User: My target is the bacterial putative mRNA interferase YoeB: MNIDFTPHGWEDFTHWLENDHDTAIKIKDLLKEIKANPFKGTGKPEPLKHGLKGFWSRRITGEHRLVYRVSGKKGVDQKCTVIQCRFHYDDK

The starting nanobody is: EVQLVESGGGVVQPGGSLRLSCAASGFSISTNFMYWYRQAAGIERELIAAILFDGIIAYVDSVKGRFTISRDNSENTMYLQMNSLRAEDTGLYYCATKIRPYGGRLTNYWGQGTLVTVSS

Predicted complex (target, then binder):
């Protein structure tokens, strides 16, 4: 499974790499788990609703969420796309 | 002592390719986040690629599909394969890491940079 970032997701992740390395490590650990099993593991993975239907969320900390989408076929071209990884999502 | 040494920069025509190397010493690249940054004249450094863990690699949008980051853990060396080069890719390319050396605090380490010039 390949990992990809939207421009927003990249900006969020770069923020963590530069300003809070421990949070960047937590995100890496969540991505490692997503690579092994996209829909089960730590961080209370849950499917999102309404305007974010088709995306998933995992908890980074109390205030921050990893929002991602899985596309493609397992073993062929499966990809995890990180939409954001700072602050809480708004699915209204 | 933590040290990073880049090589492989040069002058290339638009559409060409270069392969950059980052030889690391004093730590293991296999257990640390490794980064490529670039800096064009008069602009702040830009993070363009990162390898966080085997198979967890990220790119800035402007280089996706053209650049490939990789590493050889046995040689303790990271690479950046740059294809389909454009004039806007011109700049000084740095490898970097952020690690806690023995007995120390979390510290950014940078190589000296290798110059890439894309011009006709």

How does it sit on the target?

Reply: The structures here are computed, so every binding effect is a prediction rather than a measurement. Numbering is sequential along each chain, not by an antibody scheme.

The binder lies mainly across target helices. In CDR1, Phe33 rests on target Leu17, Ala24, Ile25 and Lys28. CDR2 covers target Phe5, Trp10, Phe13, Lys28, Leu31 and Lys32, while CDR3 reaches target His21. From the framework, Leu47 and Val60 meet target Trp10, and Lys64 forms a salt bridge with target Asp4. Each trial edits the best design so far, called the parent sequence.

User: What happens with N32E and A58V?

Reply: Asn32 in CDR1 has no steady contact, and Ala58 in CDR2 touches target Phe5 and Trp10. The pair is predicted to be strongly deleterious. No reliable pose emerges, and the two effects cannot be separated.

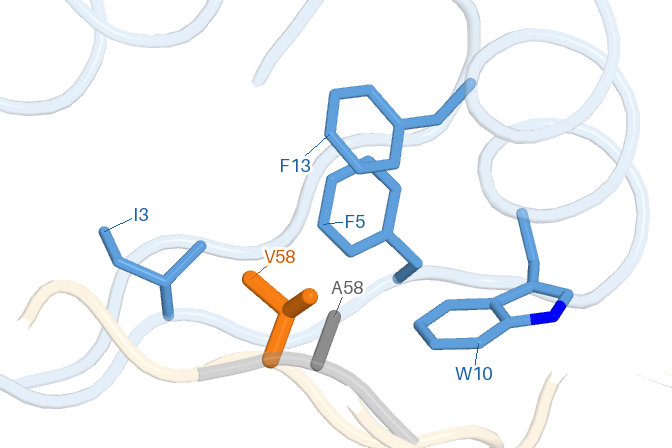
A58V beside target Ile3, Phe5, Trp10 and Phe13, with the old side chain gray, the new one orange and target residues blue. The close-ups each come from a single predicted structure, whose polar contacts are dashed; a bond that most other predictions lack is treated as absent in the text.

User: What about A50F, I99V and N108F?

Reply: Ala50 in CDR2 and Ile99 and Asn108 in CDR3 all lack steady contacts. This variant is predicted to bind better and becomes the parent sequence. Phe50 nestles against target Phe5, Trp10, Phe13 and Leu17, Phe108 meets target Glu18, and Val99 remains unengaged. Binder Tyr37 gains a hydrogen bond to target Glu18 and binder Asp54 a salt bridge to target Lys28, though some CDR2 contacts lapse. Filling an aromatic patch plausibly helps, but no edit is isolated.

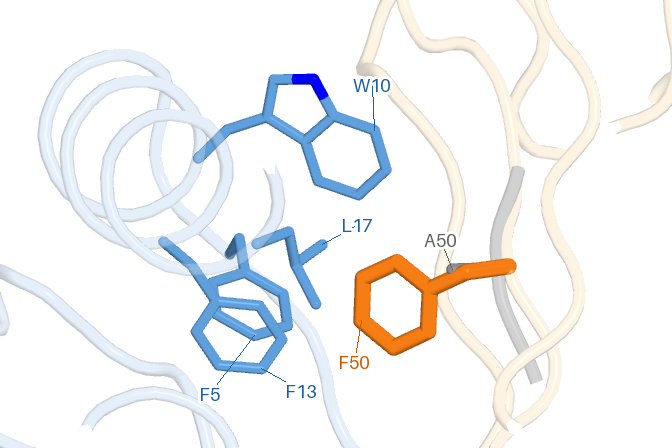
A50F with target Phe5, Trp10, Phe13 and Leu17.

User: How do F33Y, Y35F and Y59F fare?

Reply: In CDR1, Phe33 now touches target Leu17, His21, Ala24, Ile25 and Lys28, and Tyr35 touches target Leu17. Tyr59 in CDR2 grazes target Trp10. The set is predicted to be deleterious. Tyr33 loses target Ala24 and Lys28, while both new phenylalanines keep the old contacts. The added hydroxyl may fit poorly at 33, though the other edits could contribute.

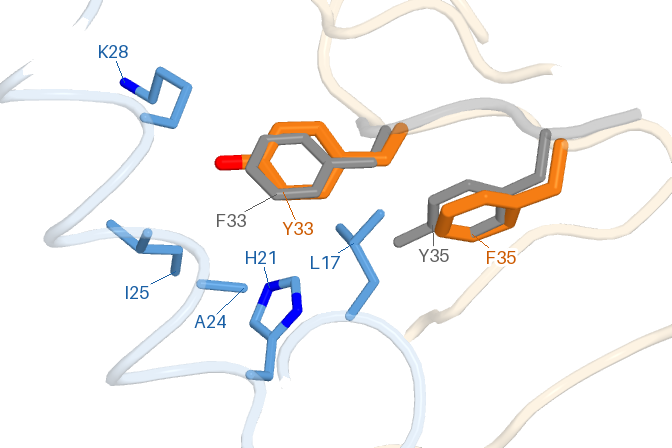
F33Y and Y35F with target Leu17, His21, Ala24, Ile25 and Lys28.

User: And A58V alone?

Reply: Ala58 touches only target Phe5 in this parent sequence. The variant is predicted to bind far worse. Val58 adds target Trp10, but binder Phe50 loses target Phe5 and binder Asp54 loses its salt bridge. The branched side chain may compete with Phe50 for room and shift CDR2.

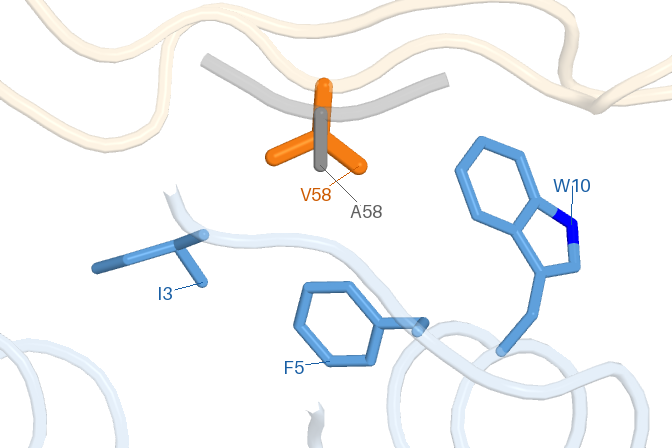
A58V with target Ile3, Phe5 and Trp10.

User: What does A58D do?

Reply: It replaces the methyl resting on target Phe5, and is predicted to be strongly deleterious. The binder has no dependable placement. Burying a carboxylate beside aromatic rings is probably costly.

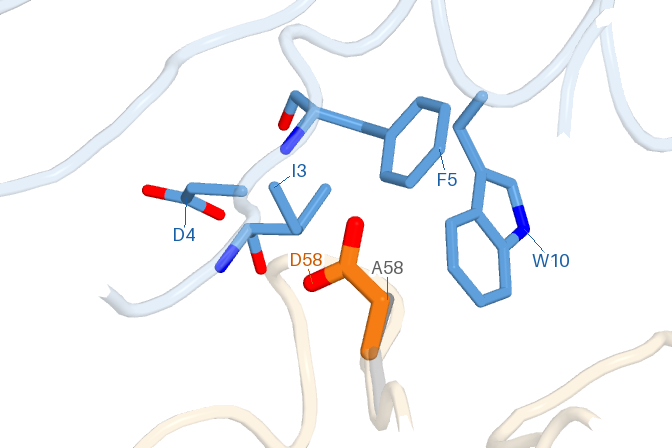
A58D laid onto the parent sequence's pose, with target Ile3, Asp4, Phe5 and Trp10.

User: How about F50A, I57A and R100K?

Reply: Phe50 contacts target Phe5, Trp10, Phe13 and Leu17, Ile57 in CDR2 brushes target Ile3, and Arg100 in CDR3 has no stable partner. Together the edits are predicted to be deleterious. Ala50 only skims target Leu17, contacts at 57 and 100 are unchanged, and binder Asp54 loses its salt bridge. Removing the ring is the likeliest cause, though it is not isolated.

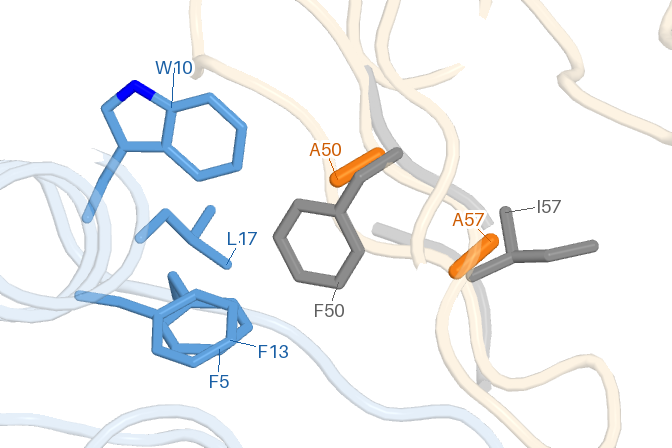
F50A and I57A with target Phe5, Trp10, Phe13 and Leu17.

User: And F50M with Y59K?

Reply: Phe50 covers that same hydrophobic patch, and Tyr59 lightly touches target Trp10. This variant is predicted to bind much worse. Without a reliable pose, it is unclear whether the flexible methionine, the new charge or both are responsible.

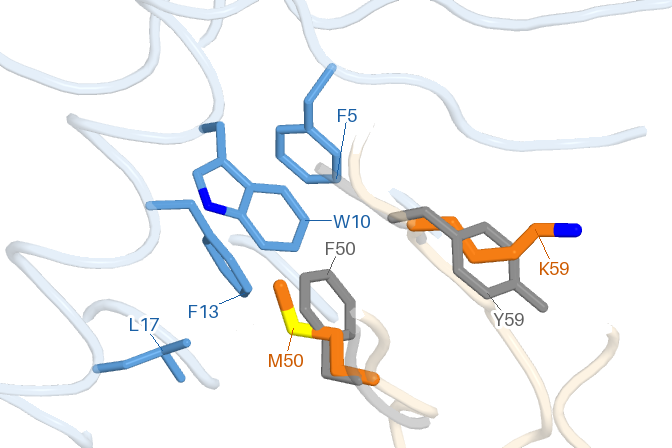
F50M and Y59K with target Phe5, Trp10, Phe13 and Leu17.

User: What comes of F50A, A58V and Y102G?

Reply: Phe50 and Ala58 share target Phe5 within that patch, while Tyr102 in CDR3 has no steady contact. The combination is predicted to be neutral, so the parent sequence stays. Ala50 loses the patch, but Val58 reaches target Phe5, Trp10 and Phe13, and Gly102 stays unengaged. Valine may use space vacated by the ring. That is tentative, since Y102G comes along, and Val58 with Ala50 fares badly in the trial containing N32E.

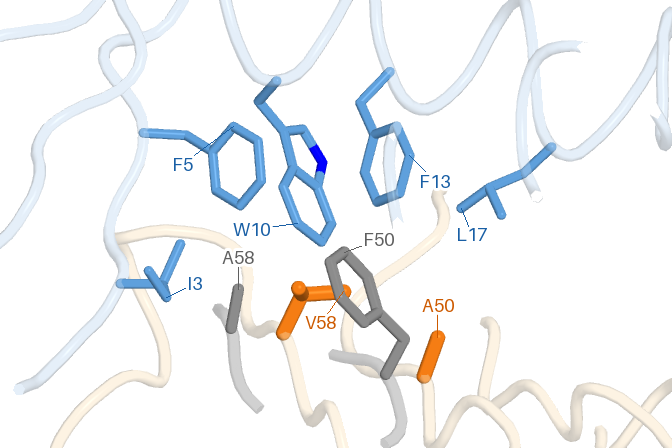
A58V and F50A with target Ile3, Phe5, Trp10, Phe13 and Leu17.

User: What about F33I and Y59R?

Reply: Phe33 spans the target surface from Leu17 to Lys28, and Tyr59 grazes target Trp10. The edits are predicted to be highly deleterious, leaving no trustworthy pose. Isoleucine may not replace a broad, flat ring, but the arginine could also matter.

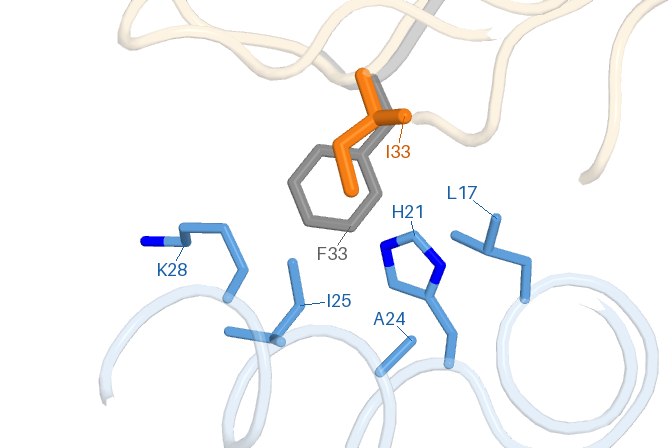
F33I with target Leu17, His21, Ala24, Ile25 and Lys28.

User: How does A58K fare?

Reply: Ala58 sits against target Phe5. With lysine there, the nanobody is predicted to bind far worse and cannot be placed reliably. A long, charged side chain probably suits neither the space nor its nonpolar lining.

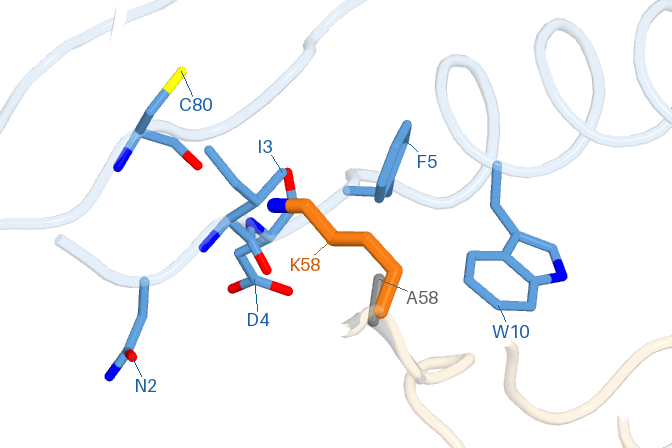
A58K laid onto the parent sequence's pose, with target residues including Ile3, Asp4, Phe5 and Trp10.

User: And I56D with F108V?

Reply: Ile56 in CDR2 touches target Ile3, Leu31 and Lys35, and Phe108 touches target Glu18. The pair is predicted to be deleterious. Asp56 trades its packing for a salt bridge with target Lys35, Val108 makes no steady contact, and binder Phe33 loses target Ala24. The charge pair may not repay the lost packing, although either edit could contribute.

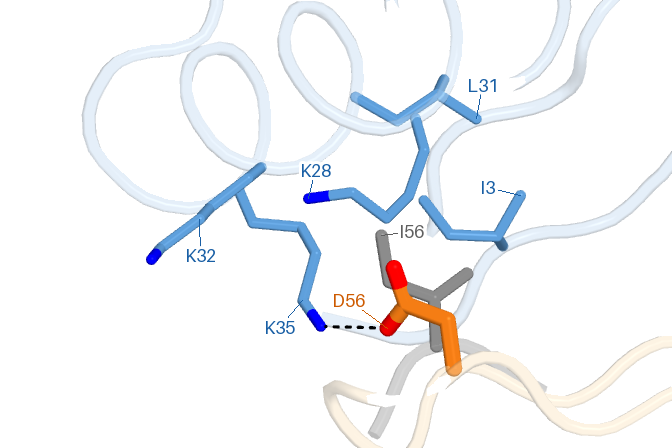
I56D with target Ile3, Lys28, Leu31, Lys32 and Lys35.

User: What does A58F do?

Reply: It swaps the methyl beside target Phe5 for a much larger aromatic group, and is predicted to be strongly deleterious. No convincing pose results. Since phenylalanine is nonpolar, bulk is the likely problem.

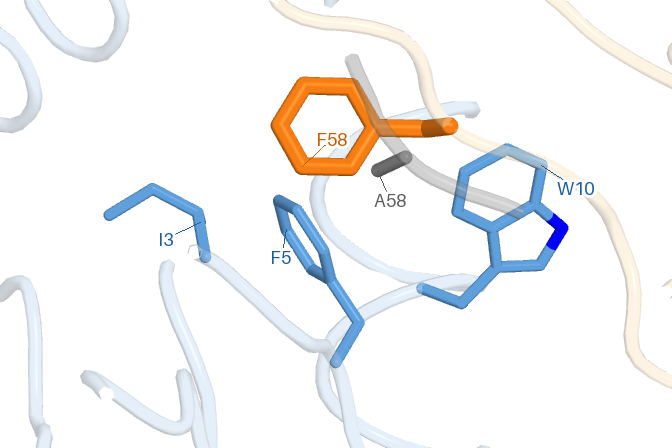
A58F with target Ile3, Phe5 and Trp10.

User: How about Y35M and G55D?

Reply: Binder Tyr35 rests on target Leu17, and Gly55 in CDR2 just reaches target Lys35. The pair is predicted to be beneficial, and both edits enter the parent sequence. Met35 keeps the leucine contact, and Asp55 still only brushes the lysine. Binder Asp54 gains a salt bridge to target Lys32, and binder Ile56 adds target Lys28 and Lys32. Extra negative charge near these lysines may help, as may methionine's flexibility.

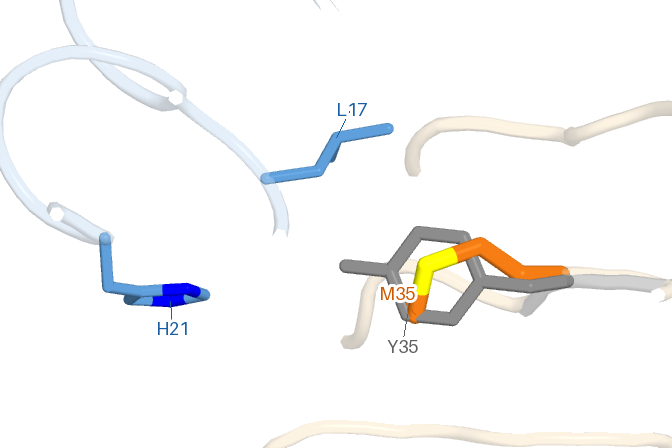
Y35M with target Leu17 and His21.

User: What happens with F53T, I57T and A58V?

Reply: In CDR2, Phe53 leans on target Lys28, Ile57 grazes target Ile3, and Ala58 meets target Phe5. The variant is predicted to bind much worse. Thr53 adds target Lys32, Thr57 keeps its faint contact, and Val58 adds target Trp10, while the salt bridge to target Lys32 disappears. Crowding between binder Val58 and Phe50 is again plausible.

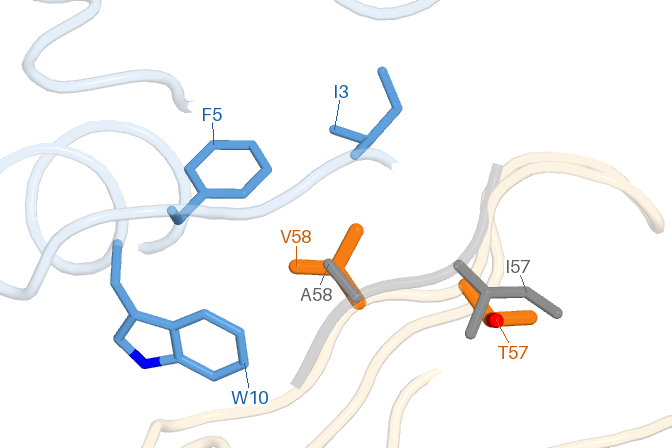
A58V and I57T with target Ile3, Phe5 and Trp10.

User: And F53T alone?

Reply: Phe53 touches just target Lys28. This edit is predicted to be beneficial and is carried into the parent sequence. Thr53 keeps that contact, while binder Asp54 loses its bridge to target Lys32 and binder Ile56 loses target Lys28, so the contacts do not explain the gain. The result does suggest that the previous trial's loss involves A58V or I57T.

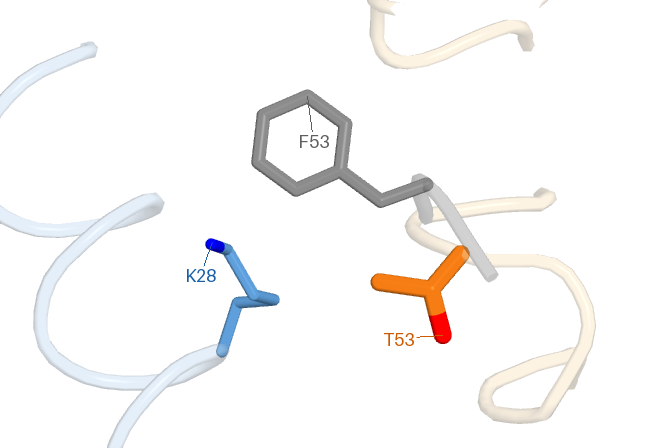
F53T with target Lys28.

User: What does F108L do?

Reply: Phe108 lies against target Glu18. The edit is predicted to be neutral and is not kept. Leu108 has no steady contact, suggesting that the ring's packing adds little.

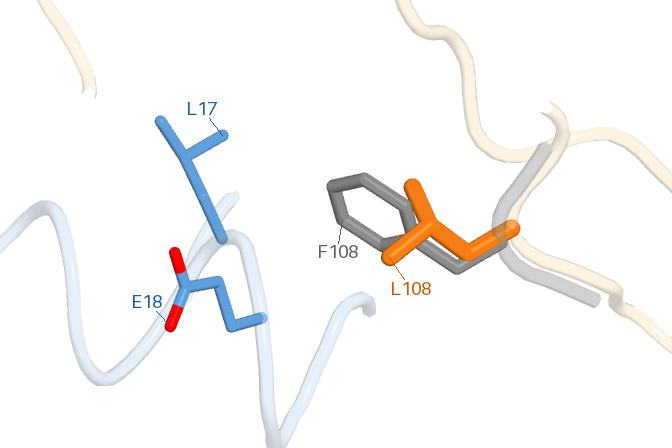
F108L with target Leu17 and Glu18.

User: How about K98R?

Reply: Lys98 in CDR3 touches target His21. The variant is predicted to bind about as well as the parent sequence, which stays. Arg98 keeps that contact and adds a hydrogen bond to the backbone of target Glu18, perhaps merely replacing one to water.

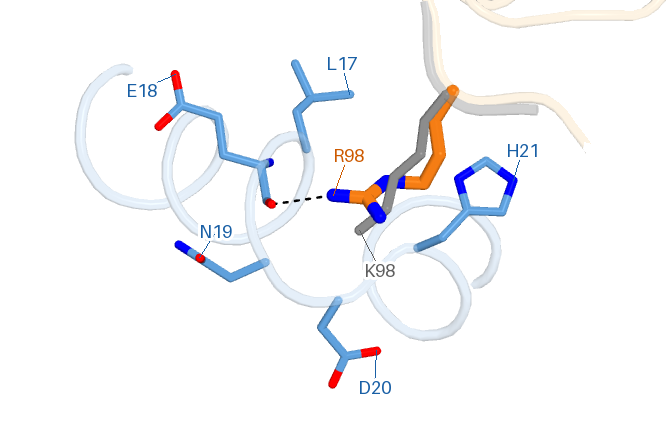
K98R with target Leu17, Glu18, Asn19, Asp20 and His21.

User: And D55I, A58L and L106A?

Reply: Asp55 now has a backbone hydrogen bond with target Lys35, Ala58 touches target Phe5, and Leu106 in CDR3 meets target His21. The set is predicted to be severely deleterious, with no reliable pose. Bulk at 58 would fit the earlier trials, but all three edits may contribute.

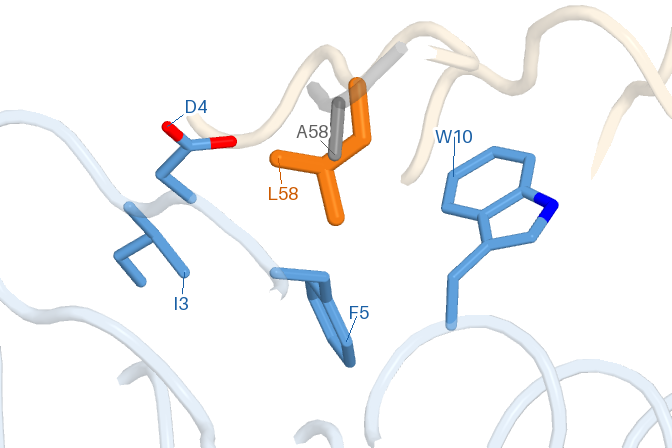
A58L with target Ile3, Asp4, Phe5 and Trp10.

User: Which design is best overall?

Reply: The one carrying Y35M, A50F, F53T, G55D, I99V and N108F: EVQLVESGGGVVQPGGSLRLSCAASGFSISTNFMMWYRQAAGIERELIAFILTDDIIAYVDSVKGRFTISRDNSENTMYLQMNSLRAEDTGLYYCATKVRPYGGRLTFYWGQGTLVTVSS

It is predicted to bind far better than the starting design, and its interface is modelled with confidence.

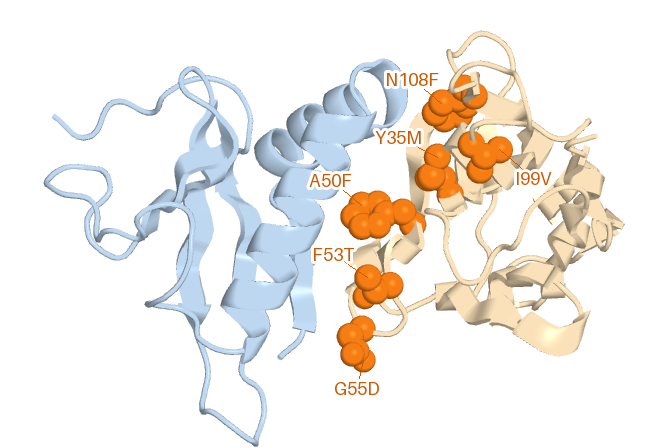
The final complex, with the target pale blue, the binder pale orange and side chains that differ from the start as orange spheres.

User: What does this target want from a binder?

Reply: The predictions favor two aromatic anchors: Phe50 against target Phe5, Trp10, Phe13 and Leu17, and Phe33 against target Leu17, His21, Ala24, Ile25 and Lys28. Neither is edited alone, so their importance is inferred. Binder Leu47 and Val60 also cover target Trp10, and binder Lys64 pairs with target Asp4, though no trial probes these three.

Near target Lys28, Lys32 and Lys35, the favored design has threonine at binder position 53, aspartates at 54 and 55, and a hydrophobic isoleucine at 56. Binder Met35 suits target Leu17, while position 98 accepts lysine or arginine and 108 accepts phenylalanine or leucine.

Most clearly, the predictions favor a small alanine at 58 when Phe50 is present. They argue against bulk or charge there and, less certainly, against replacing either anchor or putting a positive charge at 59.